# Shaping a minibinder against a Herminiimonas phage tail protein

A tyrosine on a loop, offering both an aromatic face and a hydroxyl group, marks this site on a phage tail protein from Herminiimonas. Its partner here is a 77-residue minibinder.

Target sequence, possibly a single domain: MKCIDVFQADYKGFLLFQTVANELALAPGVFNRPYLSYDERPHEAPPGMVNRRNLPINDAWVLVEDHRDDVLYYVVAPATEEKPAVIAQYHLDQLVEVDGVQVSYDGGGPIPYWLTDVAPVPAPAPAPEQLT

Starting binder: MSEEELEEILEDLEYIFEELKLILEEMKAKGSDPEKIAYLEHVIDDLEFILETEFSPEGYESEYKLFKHMMQEFRNQ

Here is the predicted structure of the unmutated complex.
């Protein structure tokens, strides 16, 4: 039985792993390629980078920054005179509104300007009491 | 590979096929990402083709490892 090495991507084009395409028993020279697998060898990826298909063209592996395991934060509500800014952890693919536009980030490529990897400073402990 | 091992692999592939179909229905009911749904539909079609196609024992073993991985990926989502 013959096989060829192929490289599996997920549906967003991120490289998953190397696997094989097996030759069909009744069609010599025809290989059963897994869906979204490619025989093009990915680049050597330095730390912090990952191979990704250049979708929608889909003719190459490209190296992109890999932030999928990063803990990221975004502004839910800006600071006011009465309250500090509300900052929350961003979960990949979450839709947020930035400057009137719905945006999201899947963790591949440069971190967008509306996200940060800097953890928010905890709010000061509430004063024992009062308001003016 | 023994005939018993091959039969176990084929049974496991059929189990994975049924599980992926259940996961697909669950994703559709939740209104999951349409691109992810389409991807799972293709994975299921590939597995159906493999279950209908004759491979060597080594061919079935490699397909089993792939689809086991795919099932685990979809279960963890």
């Amino acid at each position: 039985m013959k096989c060829i090495d192929v490289f599996q991507a997920d549906y967003k084009g991120f490289l998953l792993f190397q696997t094989v395409a097996n030759e069909l028993a009744l069609a010599p020279g025809v290989f059963n390629r897994p869906y979204l697998s490619y025989d093009e060898r990915p680049h050597e990826a330095p730390p912090g980078m990952v191979n990704r298909r250049n979708l929608p063209i889909n003719d190459a592996w490209v190296l992109v920054e890999d932030h999928r395991d990063d803990v990221l934060y975004y502004v839910v509500a800006p600071a006011t005179e009465e309250k500090p800014a509300v900052i929350a952890q961003y979960h990949l693919d979450q839709l947020v509104e930035v400057d009137g536009v719905q945006v999201s980030y899947d963790g591949g490529g440069p971190i967008p300007y509306w996200l940060t990897d800097v953890a928010p400073v905890p709010a000061p402990a509430p004063a024992p009491e009062q308001l003016t | 590979m023994s005939e018993e091992e091959l039969e176990e692999i084929l049974e496991d592939l059929e189990y994975i096929f049924e599980e992926l179909k259940l996961i697909l229905e669950e994703m559709k009911a939740k209104g999951s990402d349409p691109e992810k749904i389409a991807y799972l539909e293709h994975v299921i079609d590939d597995l159906e083709f493999i279950l209908e196609t004759e491979f060597s024992p080594e061919g079935y073993e490699s397909e089993y490892k792939l689809f086991k991985h795919m099932m685990q990926e979809f279960r963890n989502q």

All structures and outcomes here come from computational prediction, and none is a laboratory measurement.

In the starting model, the binder's helix 2 lies against target Tyr11, Tyr35 and Leu36. The following loop reaches target Leu24, and helix 3 runs past target Asn22, Phe17 and Gln8. Each trial alters the current lead, the best binder so far, and is compared with it.

## 1. Binder positions 56, 59 and 62

Is p.Ser56Met/p.Gly59Lys/p.Ser62Trp favourable or unfavourable for binding? Unfavourable, the prediction says.

In the lead, loop residue Ser56 touches target Met1, while in helix 3 Gly59 grazes target Asn22 and Ser62 hydrogen-bonds to it. The variant has no reliable placement. Three larger side chains may crowd this area, but none can be blamed individually.

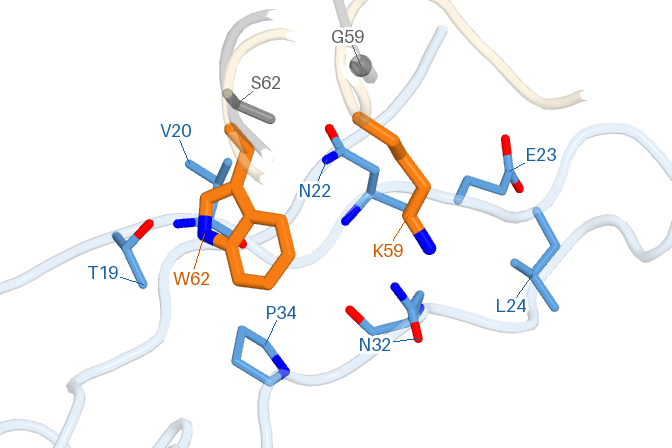
Changes p.Gly59Lys/p.Ser62Trp, laid onto the earlier pose near target Thr19, Val20 and Asn22, with old side chains gray, new ones orange and target residues blue. Here and below, any dashes link polar atoms that lie close in one sampled model; the text goes by what most predictions agree on, which may be fewer bonds.

## 2. Binder position 58

Is it true that p.Glu58Lys would outperform the current lead? No, the two are predicted to tie.

Neither glutamate nor lysine at this helix 3 position keeps a steady hold on the target, which probably explains why reversing the charge matters so little.

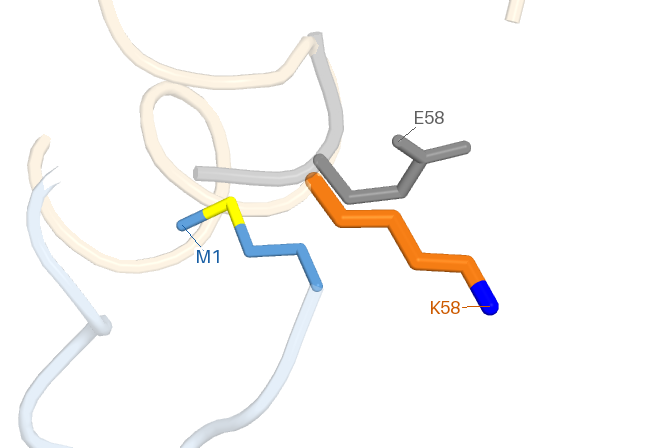
Change p.Glu58Lys beside target Met1.

## 3. Binder position 70

If your budget covers only improvements, does p.Met70Ser qualify? It doesn't; predicted binding goes down.

Met70, in helix 3, rests against target Gln8. With serine, the model cannot dock the binder confidently. A short polar group presumably lacks methionine's reach and nonpolar surface.

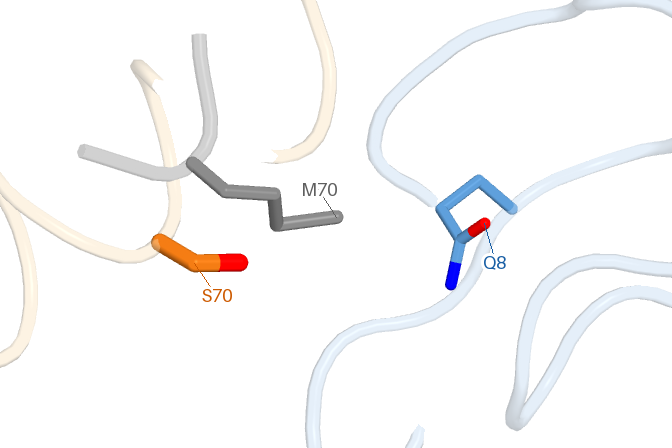
Change p.Met70Ser beside target Gln8.

## 4. Binder position 59

Does p.Gly59Ala help or hurt? It helps predicted binding greatly, and this variant becomes the current lead.

Glycine only skims target Asn22, whereas alanine's methyl group presses against it. The neighbouring binder loop also engages: Thr53 meets target Leu24, and Glu54 lies against target Ala25 with a backbone-to-backbone hydrogen bond. Binder Phe49 gives up its contact with that leucine. Alanine favours helices more than glycine does, so it may steady helix 3 while filling a small gap.

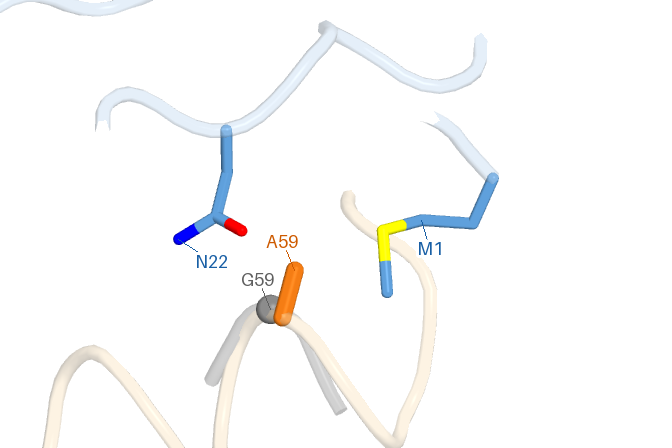
Change p.Gly59Ala beside target Met1 and Asn22.

## 5. Binder position 69

Would p.His69Arg beat the current lead? No, it is predicted to fall far short.

His69, in helix 3, sits against target Phe17, and the arginine variant finds no dependable pose. Arginine can also lie against aromatic rings, so the lost contact does not fully explain the result in this setting.

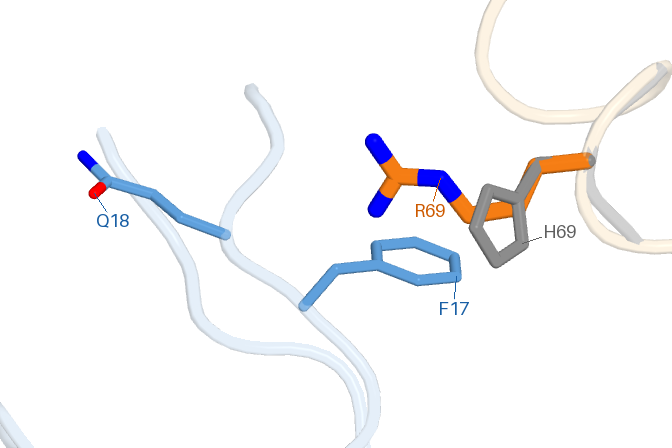
Change p.His69Arg, laid onto the earlier pose near target Phe17 and Gln18.

## 6. Binder position 63

Is p.Glu63Thr worth a place on that budget? No; computed binding drops sharply.

From helix 3, Glu63 hydrogen-bonds to target Asn22. With threonine, the binder's placement becomes uncertain. Its hydroxyl may be too close to the backbone to make the same bond, and its branched shape is less suited to a helix.

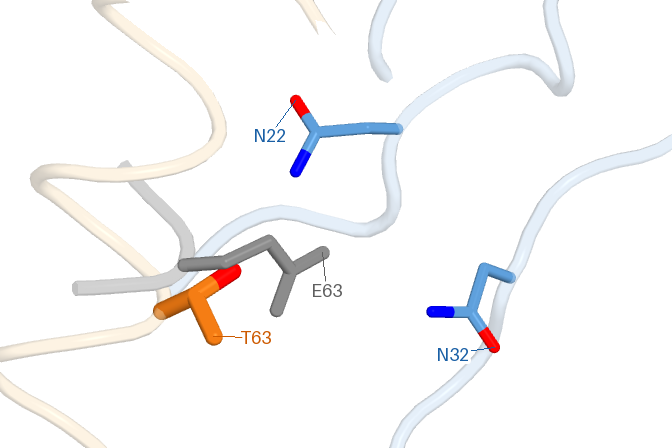
Change p.Glu63Thr beside target Asn22 and Asn32.

## 7. Binder positions 36, 59 and 63

Is p.Lys36Phe/p.Ala59Lys/p.Glu63Ile good or bad for binding? It is predicted to be very bad.

Phe36, in helix 2, touches target Tyr11 as lysine did. Lys59 trades alanine's contact with target Asn22 for a hydrogen bond to the backbone of target Val20, and Ile63 loses the bond to target Asn22. The binder shifts, gaining contacts with target Phe17 and Thr19, while its Thr53 and Glu54 release target Leu24 and Ala25. The gains apparently cannot cover the losses.

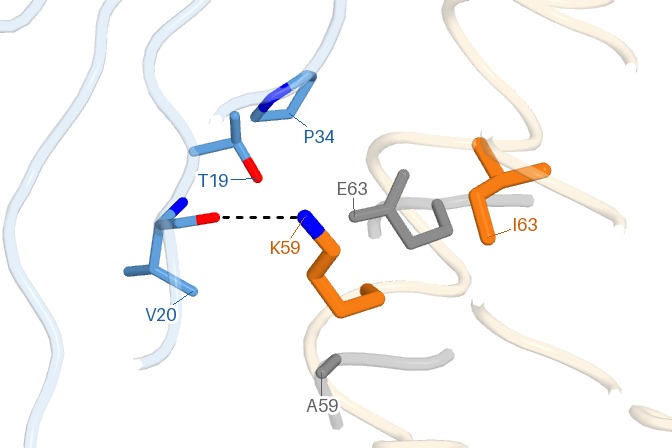
Changes p.Ala59Lys/p.Glu63Ile near target Thr19, Val20 and Pro34, with the old binder laid onto the new pose.

## 8. Binder position 49

Is it true that p.Phe49Asn would do better than the lead? No, the model expects it to do much worse.

Phe49, in helix 2, leans on target Asn32, whereas the smaller, polar asparagine has no lasting contact. Binder Thr53 and Glu54 again let go of target Leu24 and Ala25, suggesting that the ring helps support their loop.

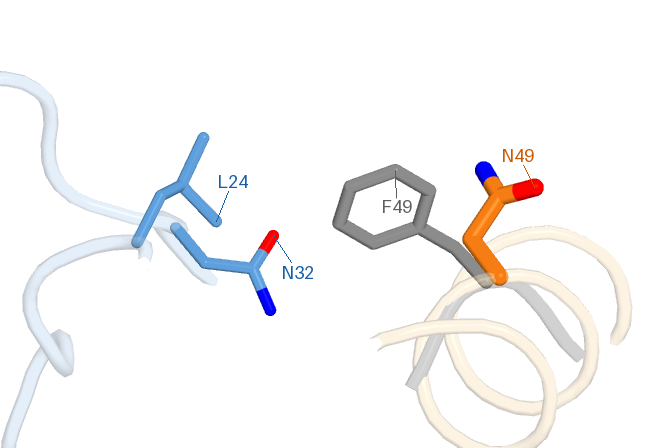
Change p.Phe49Asn beside target Leu24 and Asn32.

## 9. Binder positions 33, 46 and 70

Should you spend on p.Asp33Glu/p.Asp46Glu/p.Met70Ala? No; predicted binding falls steeply.

Loop residue Asp33 hydrogen-bonds to target Tyr11, which Glu33 merely brushes. Glu46, in helix 2, preserves aspartate's bond to the backbone of target Tyr35. Ala70 loses methionine's faint contact with target Phe17. The pose moves, adding hydrogen bonds to target Val20 and Asn32 but losing packing by binder Glu35, Phe49 and Thr53. Even conservative changes can accompany a rearrangement, although the cause here is not isolated.

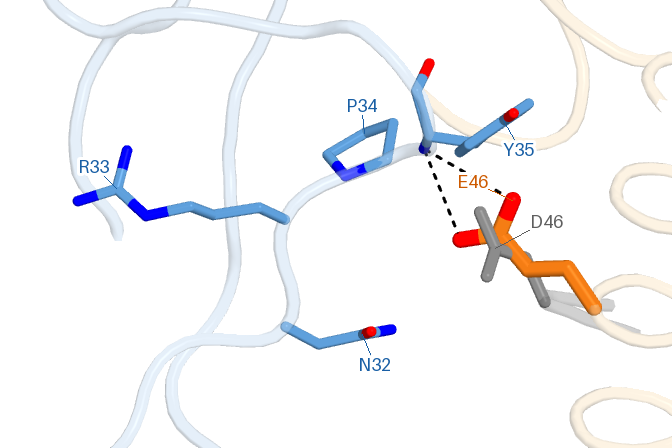
Change p.Asp46Glu beside target Asn32, Arg33, Pro34 and Tyr35.

## 10. Binder position 73

Does p.Glu73Gln favour binding or work against it? It works strongly against it in the prediction.

Glu73, in helix 3, has no steady partner, and glutamine just grazes target Leu16. Elsewhere, binder Asp33, Thr53 and Glu54 lose contacts with target Tyr11, Leu24 and Leu26, respectively. The local contacts do not explain why so mild a change costs so much.

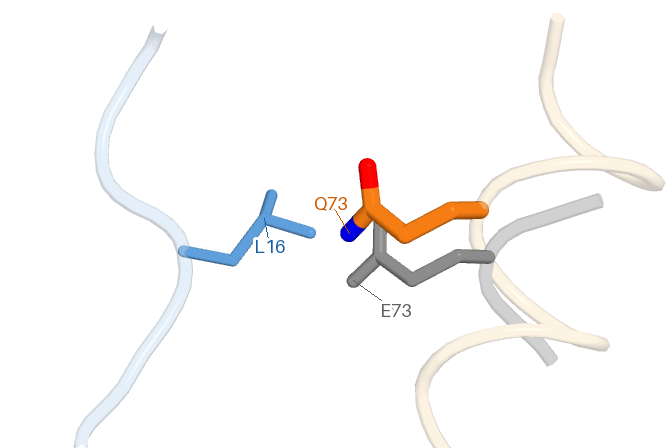
Change p.Glu73Gln beside target Leu16.

## 11. Binder position 42

Would p.His42Met outperform the current lead? No, it is expected to underperform by a wide margin.

His42, in helix 2, lies against target Tyr35. With methionine, no convincing complex emerges. A flat, rigid ring may fit the tyrosine better than a flexible chain does.

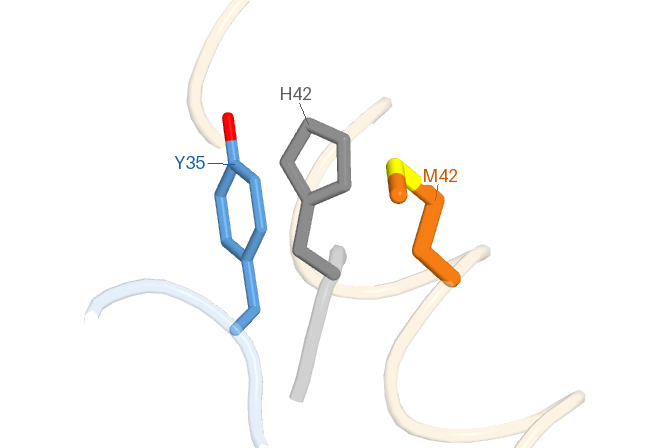
Change p.His42Met beside target Tyr35.

## 12. Binder position 35

Does p.Glu35Asp earn its place in the budget? It doesn't; predicted binding is essentially flat.

Both acids touch target Tyr11 from helix 2. Shortening the side chain by one carbon preserves the charge and the contact, so exact length seems unimportant here.

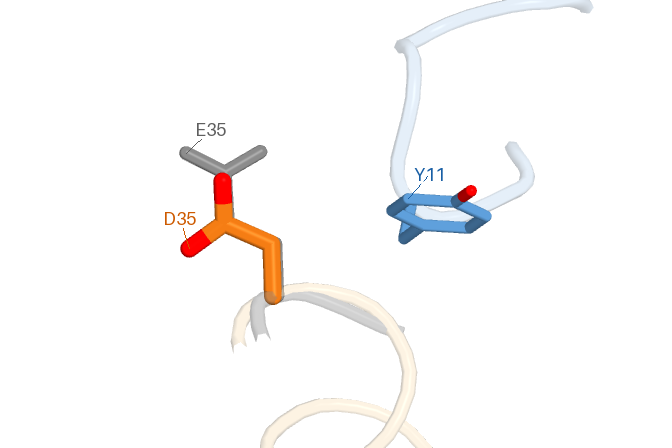
Change p.Glu35Asp beside target Tyr11.

## 13. Binder position 73

Is p.Glu73Trp favourable or unfavourable? It is highly favourable in the model, and the variant takes over as the current lead.

Where glutamate held nothing steadily, tryptophan spans target Asp10, Tyr11 and Leu16. Binder Tyr39 gains a hydrogen bond to target Gln8, and binder Met70 reaches target Leu16. The bond from binder Asp33 to target Tyr11 disappears, as does binder Glu58's contact with target Met1. Given glutamine's result, the benefit probably comes from the broad, largely nonpolar ring rather than from simply removing a charge.

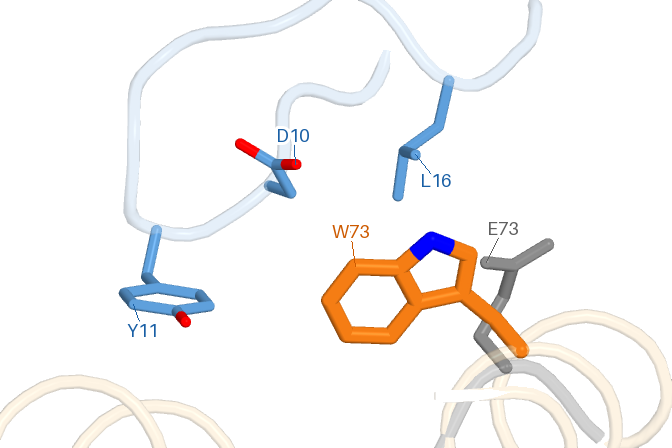
Change p.Glu73Trp beside target Asp10, Tyr11 and Leu16.

## 14. Binder positions 33, 59 and 63

Is it true that p.Asp33Val/p.Ala59Val/p.Glu63Trp would surpass the lead? No, its predicted binding is far weaker.

Val33 drops a marginal contact with target Tyr11. Val59 touches target Met1 and Asn22 but lacks the backbone hydrogen bond that alanine now makes to the latter. Trp63 rests on target Asn32, giving up glutamate's bond to target Asn22. Binder Phe49, Thr53 and Glu54 also lose contacts. Replacing polar bonds with bulk may be the problem, though the changes are not tested separately.

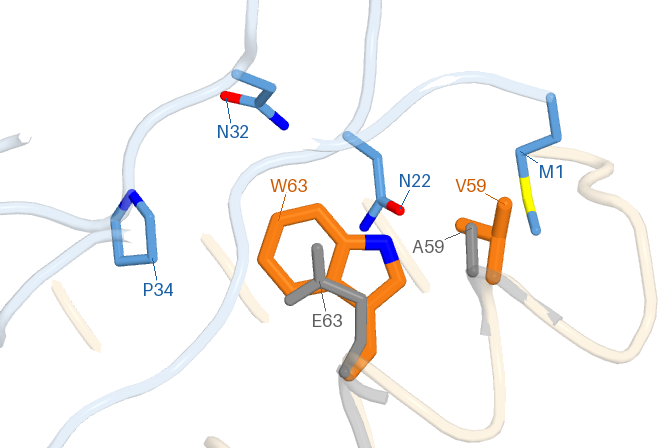
Changes p.Ala59Val/p.Glu63Trp near target Met1, Asn22, Asn32 and Pro34.

## 15. Binder positions 53, 55 and 69

Would you pay for p.Thr53Trp/p.Phe55Tyr/p.His69Ile? Not for an improvement; computed binding declines.

Trp53 keeps threonine's contact with target Leu24, and Ile69 keeps histidine's with target Phe17. In the loop, Phe55 touches target Asn22, Glu23, Leu24 and Asn32, but Tyr55 retains only the leucine. Binder Phe49 regains that leucine, while binder Glu54 and Ala59 lose their backbone hydrogen bonds. Together, the changes seem to unseat the loop.

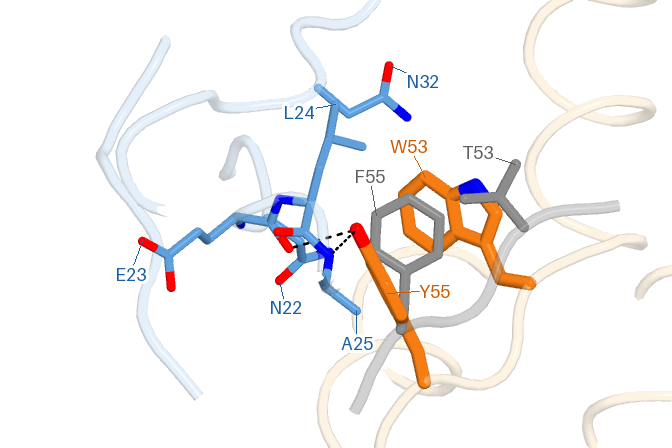
Changes p.Thr53Trp/p.Phe55Tyr near target Asn22, Glu23, Leu24, Ala25 and Asn32.

## 16. Binder position 70

Does p.Met70Ile strengthen or weaken binding? It is predicted to weaken it severely.

Met70 now lies across target Leu16 and Phe17, and isoleucine leaves the binder without a trustworthy pose. Since isoleucine is also nonpolar, shape probably matters: methionine is long and unbranched, with reach that serine, alanine and isoleucine all lack.

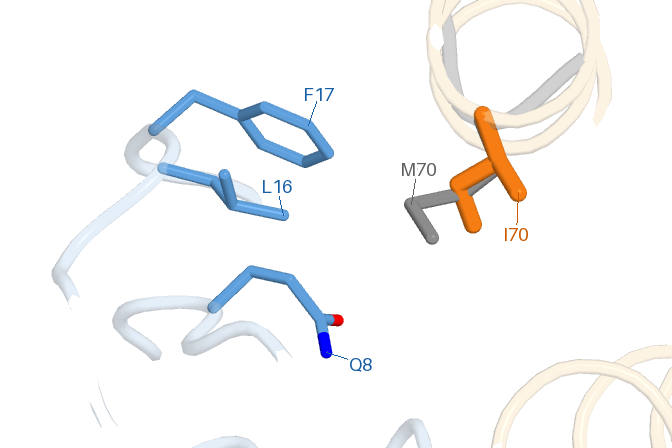
Change p.Met70Ile, laid onto the earlier pose near target Gln8, Leu16 and Phe17.

## 17. Binder positions 63, 66 and 69

Would p.Glu63Asn/p.Leu66His/p.His69Arg outperform the current lead? Yes, it is predicted to bind better, and all three changes are carried forward.

Asn63 preserves the hydrogen bond to target Asn22. His66, also in helix 3, keeps leucine's contacts with target Phe17, Thr19 and Pro34, adds target Gln8, and hydrogen-bonds to the threonine. Arg69 stays against target Phe17 and bonds to the backbone of target Gln18. Binder Phe49 replaces Thr53 against target Leu24, and binder Met70 picks up target Gln8.

Adding polar bonds while retaining packing plausibly suits these target strands, but the credit belongs to the group. Arg69 alone fared badly in trial 5, so its effect appears to depend on its surroundings, which now also include binder Trp73.

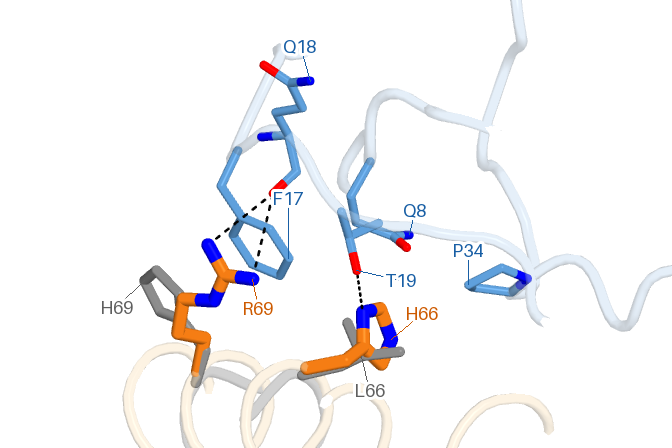
Changes p.Leu66His/p.His69Arg near target Gln8, Phe17, Gln18, Thr19 and Pro34.

## 18. Binder position 58

On this new lead, does p.Glu58Lys justify the expense? No; predicted binding stays about level.

Glu58 now touches target Met1, and lysine does not maintain that contact. As the outcome matches trial 2, the contact probably contributes little.

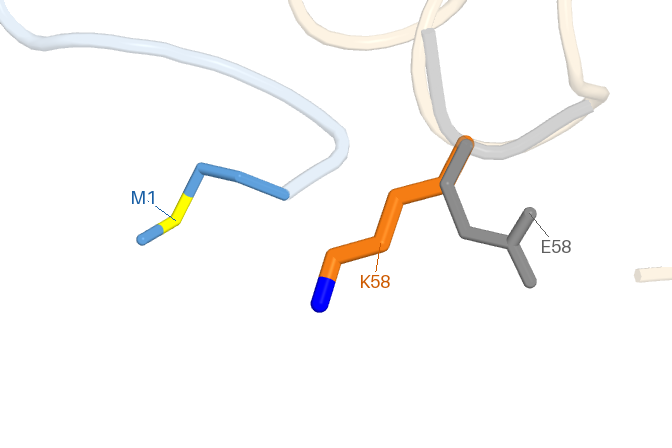
Change p.Glu58Lys beside target Met1.

## What the predictions favour

The best design comes from trial 17 and carries p.Gly59Ala/p.Glu63Asn/p.Leu66His/p.His69Arg/p.Glu73Trp. It has a confidently modelled interface and is predicted to bind far better than the starting binder.

Final binder: MSEEELEEILEDLEYIFEELKLILEEMKAKGSDPEKIAYLEHVIDDLEFILETEFSPEAYESNYKHFKRMMQWFRNQ

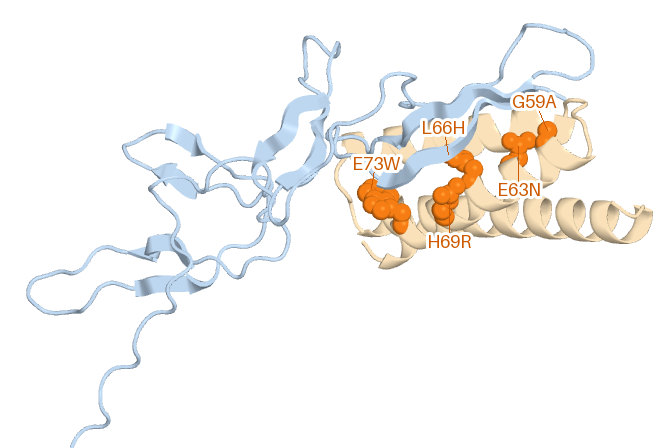
The whole final complex, with the target pale blue, the binder pale orange and side chains that differ from the start as orange spheres.

Around target Asn22, the predictions favour a small alanine at binder position 59 and hydrogen-bonding partners at 62 and 63: serine at the first, asparagine or glutamate at the second. Over the target's Asp10, Tyr11 and Leu16, they favour a broad tryptophan at 73, with a flexible methionine nearby at 70. Along target Phe17, Gln18 and Thr19, they favour binder His66 and Arg69, taken together with Asn63.

The models also support keeping the binder's rings: His42 against target Tyr35, and Phe49 and Phe55 against target Leu24 and Asn32. Binder Tyr39 and Asp46 supply hydrogen bonds, though neither is varied alone. Binder position 35 accepts either acid, and 58 either charge.

The predictions argue against combinations that add bulk around target Asn22, short or branched side chains at binder positions 63 and 70 that lose the existing contacts, and glutamine at 73. They also discourage disturbing the binder loop that holds Glu54 against the backbone of target Ala25.